The target, an archaeal MoaD family protein: MIHIQVRVFATLRKYLPAEFTLKIKKGTEIGKLFNLIFNRFPEAKESITSETEKDLYSRYILLKNGRNIVHLEKKKTILEKGDTISIFPPIGGGQLPTVSSF

The starting antibody Fv: VH: EVQLVQSGAEVKKPGESLRISCKGSGYTFTVYDLEWVRQMPGKGLEWMGDILLFESITNYSPSFQGHVTISADKSISTAYLQWSSLKASDTAMYYCARNSFTKGPSFDYWGQGTLVTVSS VL: DIVMTQTPLSLPVTPGEPASISCKSSQSLEGNPLEQRSRTWYLQKPGQSPQLLIYWVSKRYSGVPDRFSGSGSGTDFTLKISRVEAEDVGVYYCQNVFNDQYTFGQGTKLEIK

This is the structural model for those sequences.
Amino acid sequence: MIHIQVRVFATLRKYLPAEFTLKIKKGTEIGKLFNLIFNRFPEAKESITSETEKDLYSRYILLKNGRNIVHLEKKKTILEKGDTISIFPPIGGGQLPTVSSF
Amino acid sequence: EVQLVQSGAEVKKPGESLRISCKGSGYTFTVYDLEWVRQMPGKGLEWMGDILLFESITNYSPSFQGHVTISADKSISTAYLQWSSLKASDTAMYYCARNSFTKGPSFDYWGQGTLVTVSS
Amino acid sequence: DIVMTQTPLSLPVTPGEPASISCKSSQSLEGNPLEQRSRTWYLQKPGQSPQLLIYWVSKRYSGVPDRFSGSGSGTDFTLKISRVEAEDVGVYYCQNVFNDQYTFGQGTKLEIK
């Protein structure tokens, strides 16, 4: 098992806490992440999935440690111990928040 | 109101089996991980292991691997810690605690403890 | 394996005076944001279960008085009590996550002189 940190932004904060931690199996692909989130926050599942009929990973922007997964292995990108995953809804592309050092 | 209620104190002899329980209420039991912590008399806290209740996955501290079994019955919101053969060194207070992912990882609610005494 | 070392182990304090408890990890937390963030403090009052006091290094849990504060730097993190009250007696434990396991410090017993 490994721990990762998840940060959600903008309208996702209506349904999910802004920040939370998940304990997951080592070797888990990011393509499983929304299911893992919904296992912990089942009330968010219906609200988020009703906003889109398509694959959530094609609609939302996911960053692994500040890097967009489209520049990695996409849904096959492996989640690693201590990763920070940032999730942004599909809003106008110039509005992503500045990532600060922790 | 979130509560973790543990089974009562136990007095046992070496070699006997034992299962103690931790019942959660006031929250959706399966969406939080449940932790077991040992406190030997006059000593500090030691993490024993946990159960990821949604996935039914158990994890153990290396010090406790093979010495205890963690399990749960989701239908009654109850987790268990059990020994097949108790030793005198198992004399301790045992706590269950809920792991908060939104403040986490941190143990935000604790059971009242179960005192286990193992003596001949 | 990784050890969390608390100092002091015993802390007699006069009421109204400050107290400080240090917790040090045996390994560096640099480059590990989860371990840096997961620094936690618990209080076990006499005859009671432990209770969450500070999470995420410096965040006070609900109902915790503002005389309690937490901070962290490098391998160290610190709990401070600005003015100790009689109700603060008990054993303080630090905790962190290492190799996805939870590790407690040895405990610091705070007593009134």

The site lay across target strands carrying H3, Q5, R7, E19, T21 and K23, flanked by loop residues such as M1 and K81 and a helix bearing N39 and R40. The heavy chain covered that helix, T21 and K23, while the light chain met H3, Q5, E19 and K81. Numbering is sequential along each chain. All structures and binding effects here came from computation rather than measurement.

## Light-chain P33E

P33, in CDR-L1, only grazed target G82. Predicted engagement of the target intensified with P33E, which became the best design so far. The glutamate formed a salt bridge with target R7, a likely source of the gain, though heavy-chain D33 and E35 also picked up bridges to target K23.

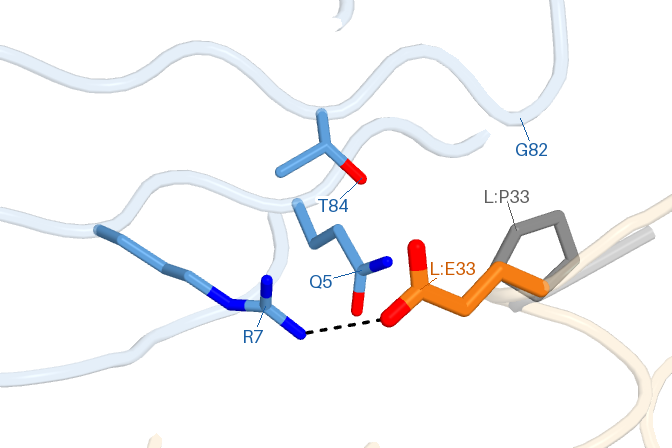
Light-chain P33E, with the old side chain gray, the new one orange, and target Q5, R7, G82 and T84 blue. In every panel, a dashed line is a polar contact in that particular model; the text counts only contacts that most of the models share.

## Heavy-chain D33N

D33, in CDR-H1, formed salt bridges with target K23 and R40. The D33N variant's modelled affinity was far lower than that of the best design so far. It could not be placed reliably on the target. Asparagine has nearly the same shape, so the missing negative charge was the probable cause.

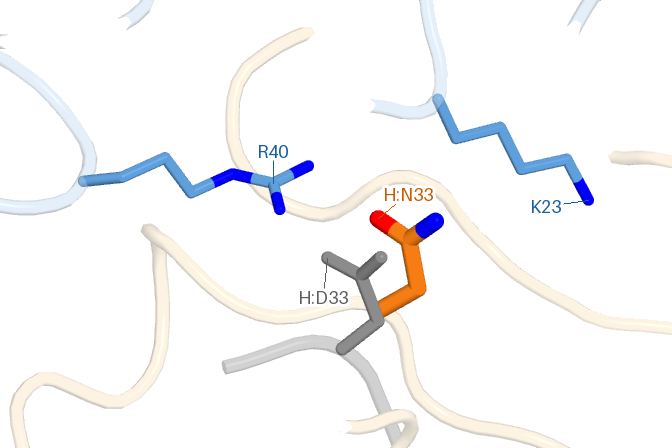
Heavy-chain D33N with target K23 and R40.

## Light-chain L34D

L34, in CDR-L1, lay against target H3, I4 and Q5. L34D was predicted to make the antibody bind far worse. No trustworthy binding arrangement emerged, but pressing a carboxylate onto a surface that had suited leucine would plausibly cost both packing and hydration.

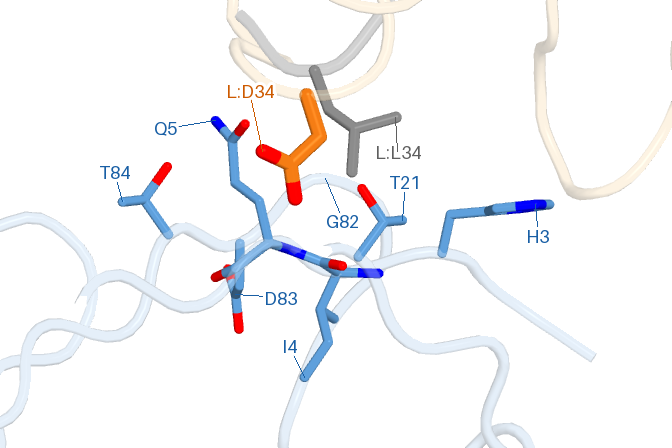
Light-chain L34D laid onto the earlier design's pose, with target H3, I4, Q5 and G82.

## Heavy-chain P105A

P105, in CDR-H3, rested on target T21. Computed engagement waned with P105A. Alanine scarcely reached T21, suggesting that the proline ring supplied useful bulk, and perhaps loop stiffness too.

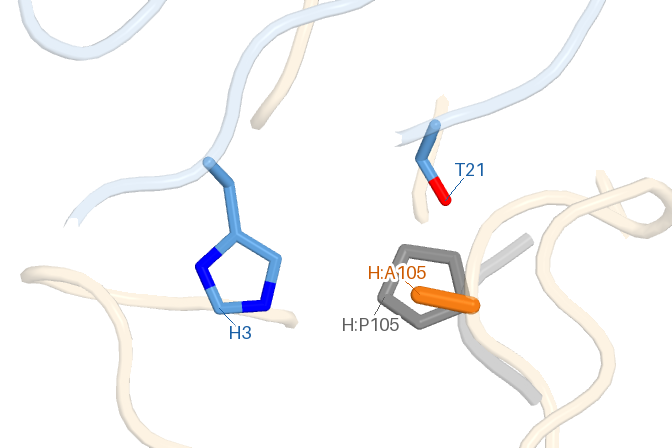
Heavy-chain P105A with target H3 and T21.

## Heavy-chain I57P

I57, in CDR-H2, touched target M1 and K25. Expected affinity was lower with I57P than for the best design so far. Proline kept only the M1 contact. Heavy-chain E55 also lost its salt bridge to target R40, and heavy-chain P105 traded target T21 for H3, so the proline may have disturbed the wider fit.

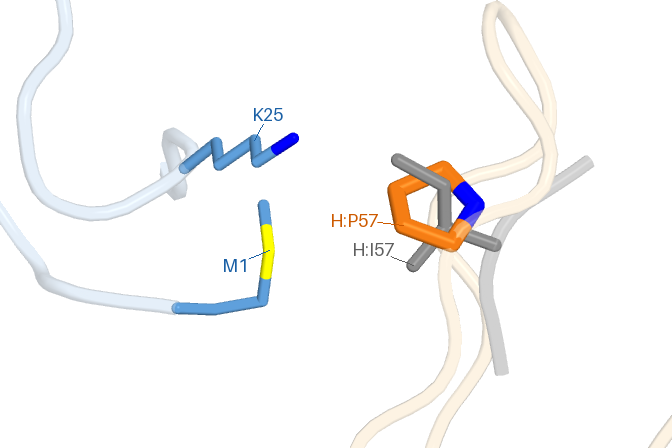
Heavy-chain I57P with target M1 and K25.

## Light-chain N99D

N99, in CDR-L3, hydrogen-bonded to target K81. N99D made the antibody bind better in the prediction and was carried forward with light-chain P33E. Aspartate formed a salt bridge with K81, and its backbone bonded to target H3. Target K23 gained a bond from the light-chain D100 backbone but lost its bridges to heavy-chain D33 and E35. Either the charge or the backbone bonds could have helped.

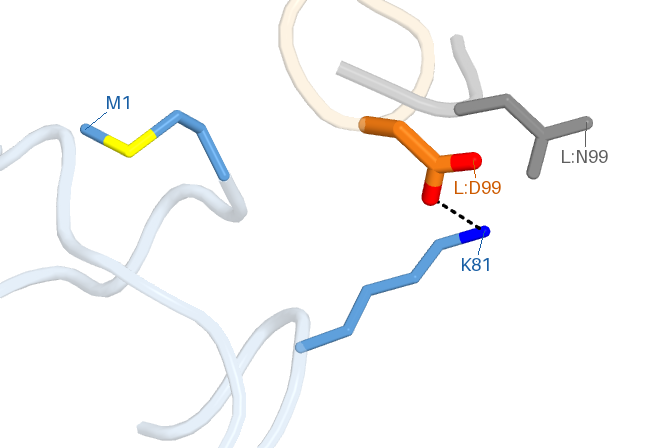
Light-chain N99D with target M1 and K81.

## Heavy-chain P105G

This mutation removed the proline ring that sat on target T21. Modelled engagement weakened relative to the best design so far. Glycine hardly met T21, and light-chain Y102 stopped packing against target H3, although both bridges to target K23 returned. As with alanine, too little side chain was a likely explanation.

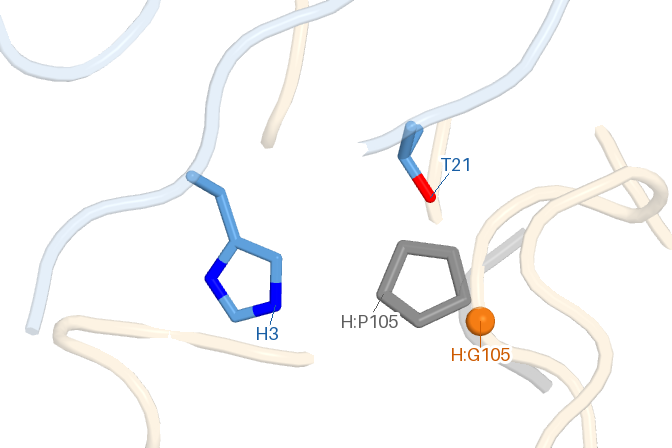
Heavy-chain P105G with target H3 and T21.

## Heavy-chain P105L

Here leucine replaced the proline against target T21. Predicted affinity was about the same, and proline stayed. Leucine touched both T21 and target H3, while light-chain D100 exchanged contacts with target M1 and K23 for a salt bridge to K81. Moderate nonpolar bulk could apparently stand in for the ring, arguing against a strict need for rigidity.

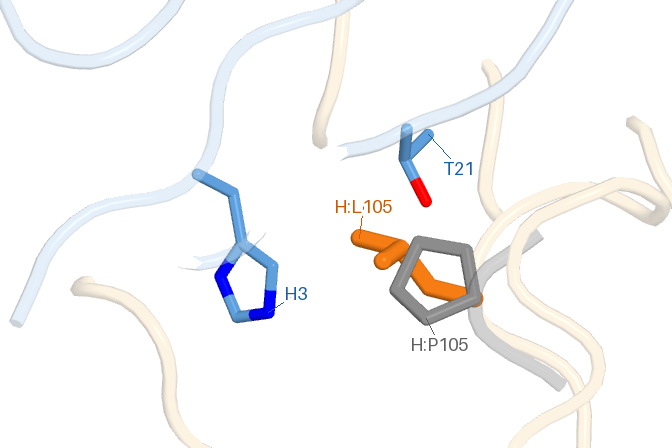
Heavy-chain P105L with target H3 and T21.

## Light-chain R37K

R37, in CDR-L1, paired with target E19 while sitting near the like charge of target R7. R37K made little difference to computed binding and was not kept. Lysine preserved both the attraction and the repulsion, which probably explains the tie. It also hydrogen-bonded to target Q5, while light-chain L34 lost its contact there.

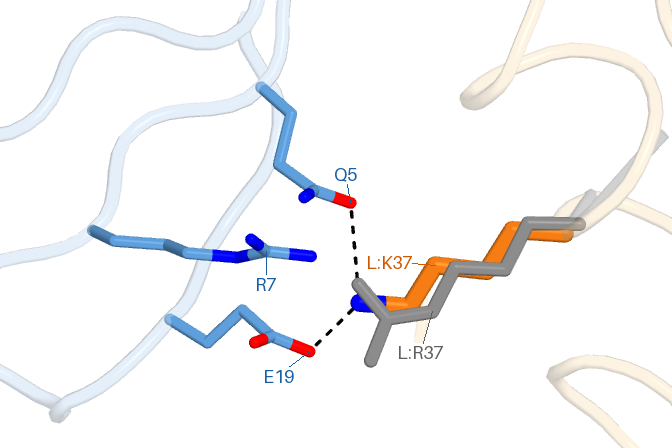
Light-chain R37K with target Q5, R7 and E19.

## Light-chain D99S

D99 held a salt bridge to target K81 and a backbone hydrogen bond to target H3. Predicted engagement persisted essentially unchanged with D99S, so aspartate remained. Serine lost the bridge, kept the H3 bond and added one to the backbone of target M1. The charge thus seemed replaceable.

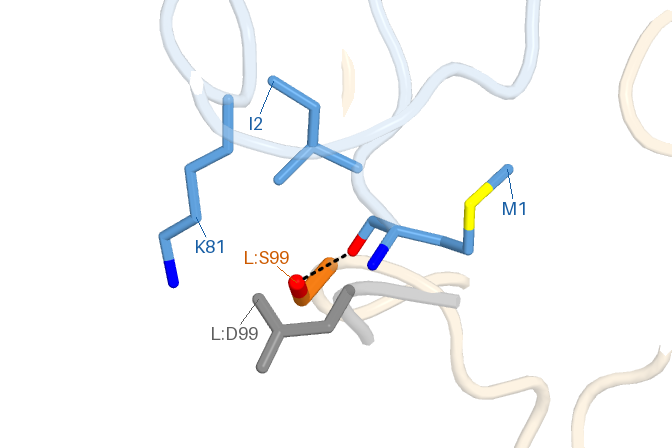
Light-chain D99S with target M1, I2 and K81.

## Light-chain D99E

This mutation lengthened the acid paired with target K81. The variant's modelled affinity roughly matched that of the best design so far, which stood. Glutamate retained the salt bridge and the backbone bond to target H3, suggesting that the position had room for either length.

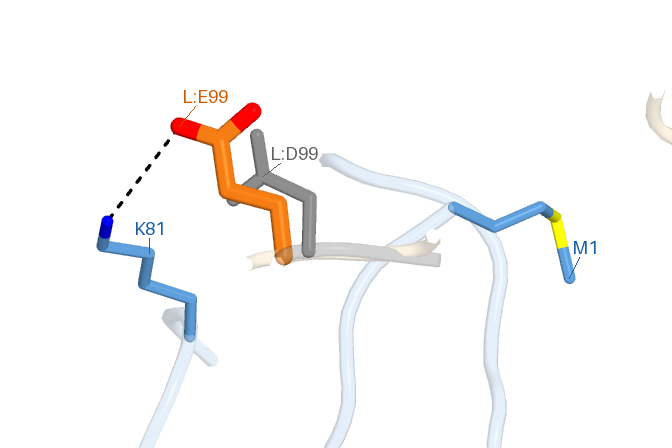
Light-chain D99E with target M1 and K81.

## Heavy-chain G104T

G104, in CDR-H3, made only glancing contact with target T21. G104T was computed to make binding far worse. Threonine packed against T21, but the backbone-to-backbone hydrogen bond with that residue passed from heavy-chain F101 to T102, which also left target P17. The added branched side chain probably pushed the loop out of register.

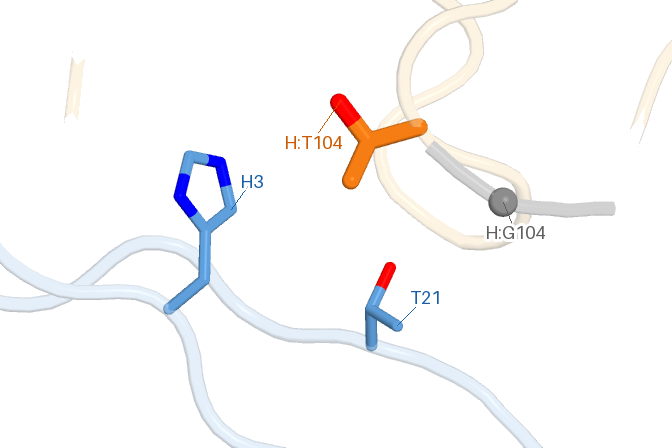
Heavy-chain G104T with target H3 and T21.

## Heavy-chain P105Y

Tyrosine now took the place of the proline on target T21. Predicted engagement fell sharply. Yet the ring touched target H3, T21 and K23, and the residue hydrogen-bonded to the backbone of target I4 and L22. Meanwhile light-chain Y102 switched its hydrogen bond from H3 to K23, and light-chain D100 lost its bond to K23. The large side chain seemingly displaced better interactions than it made.

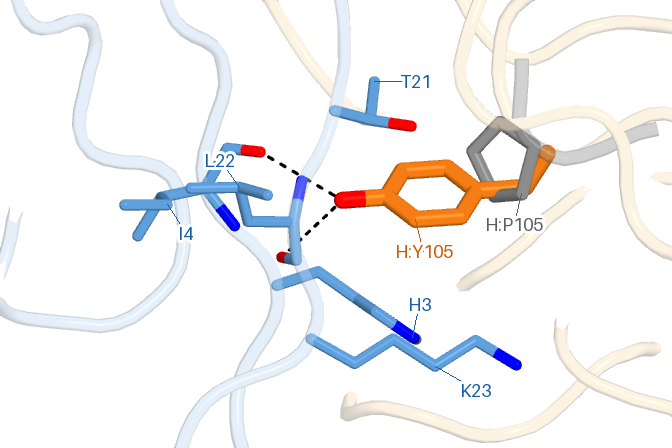
Heavy-chain P105Y with target H3, I4, T21, L22 and K23.

## Heavy-chain V31N

V31, in CDR-H1, leaned on target R40. Expected affinity with V31N was about level with the best design so far, and valine stayed. Asparagine touched target P42 instead, apparently an even exchange.

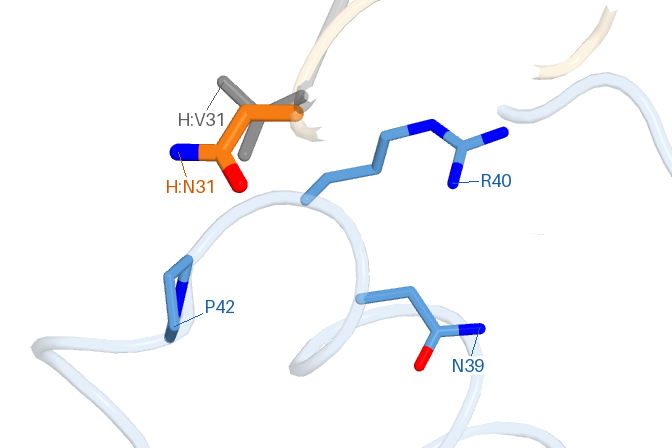
Heavy-chain V31N with target N39, R40 and P42.

## Light-chain V97N

V97, in CDR-L3, packed against target H3. V97N was predicted to make the antibody bind far better, and it joined light-chain P33E/N99D in the best design so far. Asparagine itself only brushed H3, so its own contacts did not explain the gain.

Elsewhere, heavy-chain P105 reached target H3, the heavy-chain G104 backbone took over a hydrogen bond to target T21 from F101, and light-chain N32 bonded to the backbone of target G82. The surrounding loops may have settled more favorably.

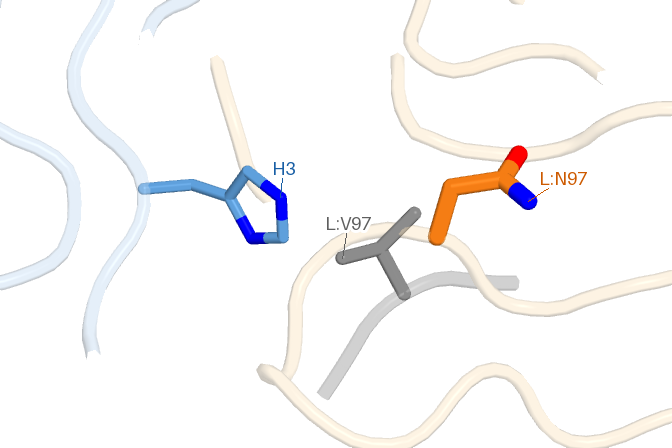
Light-chain V97N with target H3.

## Light-chain Y102H

Y102, in CDR-L3, both lay against target H3 and hydrogen-bonded to it. Modelled engagement dropped steeply with Y102H. Histidine gave up H3 and bonded to target K23, which lost its bond from light-chain D100. Heavy-chain contacts with target M1 and N39 also slipped. The shorter ring probably could not reproduce tyrosine's hold on H3.

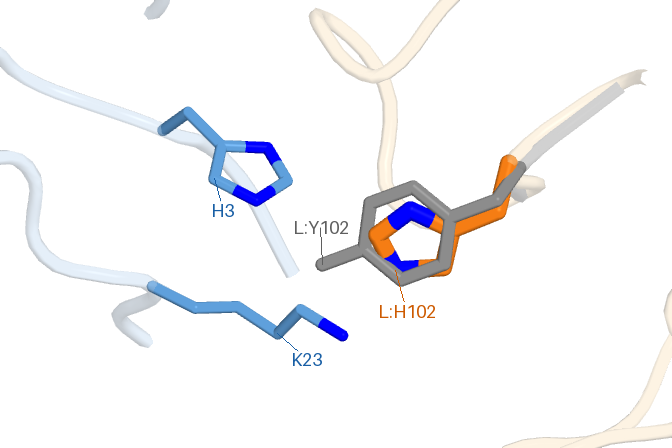
Light-chain Y102H with target H3 and K23.

## Light-chain D99E alongside N97

With light-chain N97 in place, D99 still bridged to target K81 and bonded through its backbone to target H3. Computed affinity with D99E was again about the same, and aspartate was retained. Glutamate made both interactions, so length still seemed to matter little.

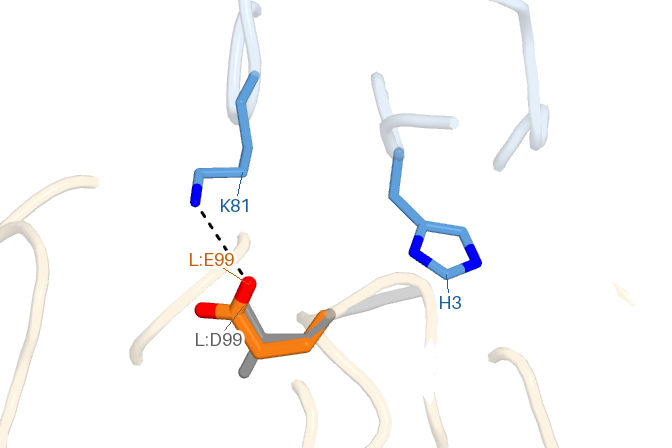
Light-chain D99E with target H3 and K81.

## What the target wants

The best design overall carried light-chain P33E/V97N/N99D, had a confidently modelled interface and was predicted to bind far better than the start.

Its sequence: VH: EVQLVQSGAEVKKPGESLRISCKGSGYTFTVYDLEWVRQMPGKGLEWMGDILLFESITNYSPSFQGHVTISADKSISTAYLQWSSLKASDTAMYYCARNSFTKGPSFDYWGQGTLVTVSS VL: DIVMTQTPLSLPVTPGEPASISCKSSQSLEGNELEQRSRTWYLQKPGQSPQLLIYWVSKRYSGVPDRFSGSGSGTDFTLKISRVEAEDVGVYYCQNNFDDQYTFGQGTKLEIK

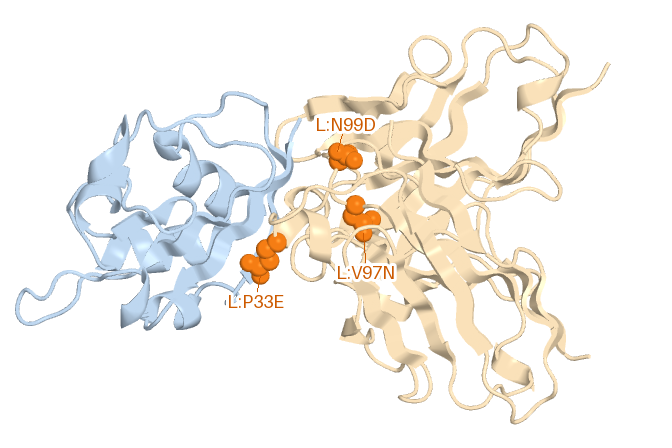
The final complex, with the target pale blue, the antibody pale orange and the mutated side chains as orange spheres.

The predictions favored acids facing the target's basic residues: heavy-chain D33 and E55 at R40, heavy-chain D50 at K23, and light-chain E33 at R7. Light-chain position 99, near target K81, accepted aspartate, glutamate or serine, all of which made a backbone bond to target H3.

Around target H3 and T21, fit seemed to matter more than charge. The preferred light-chain residues were a nonpolar leucine at 34, a polar asparagine at 97 and a tyrosine at 102 that could both pack and hydrogen-bond. The heavy chain did best with glycine at 104, proline or leucine at 105, and the F101 backbone paired with target T21.

The predictions argued against neutralizing heavy-chain D33, putting an acid at light-chain 34, shortening light-chain Y102 to histidine or placing proline at heavy-chain 57. In CDR-H3, they disfavored added bulk at 104 and either a tiny or a large aromatic side chain at 105, even when the larger residue touched more of the target.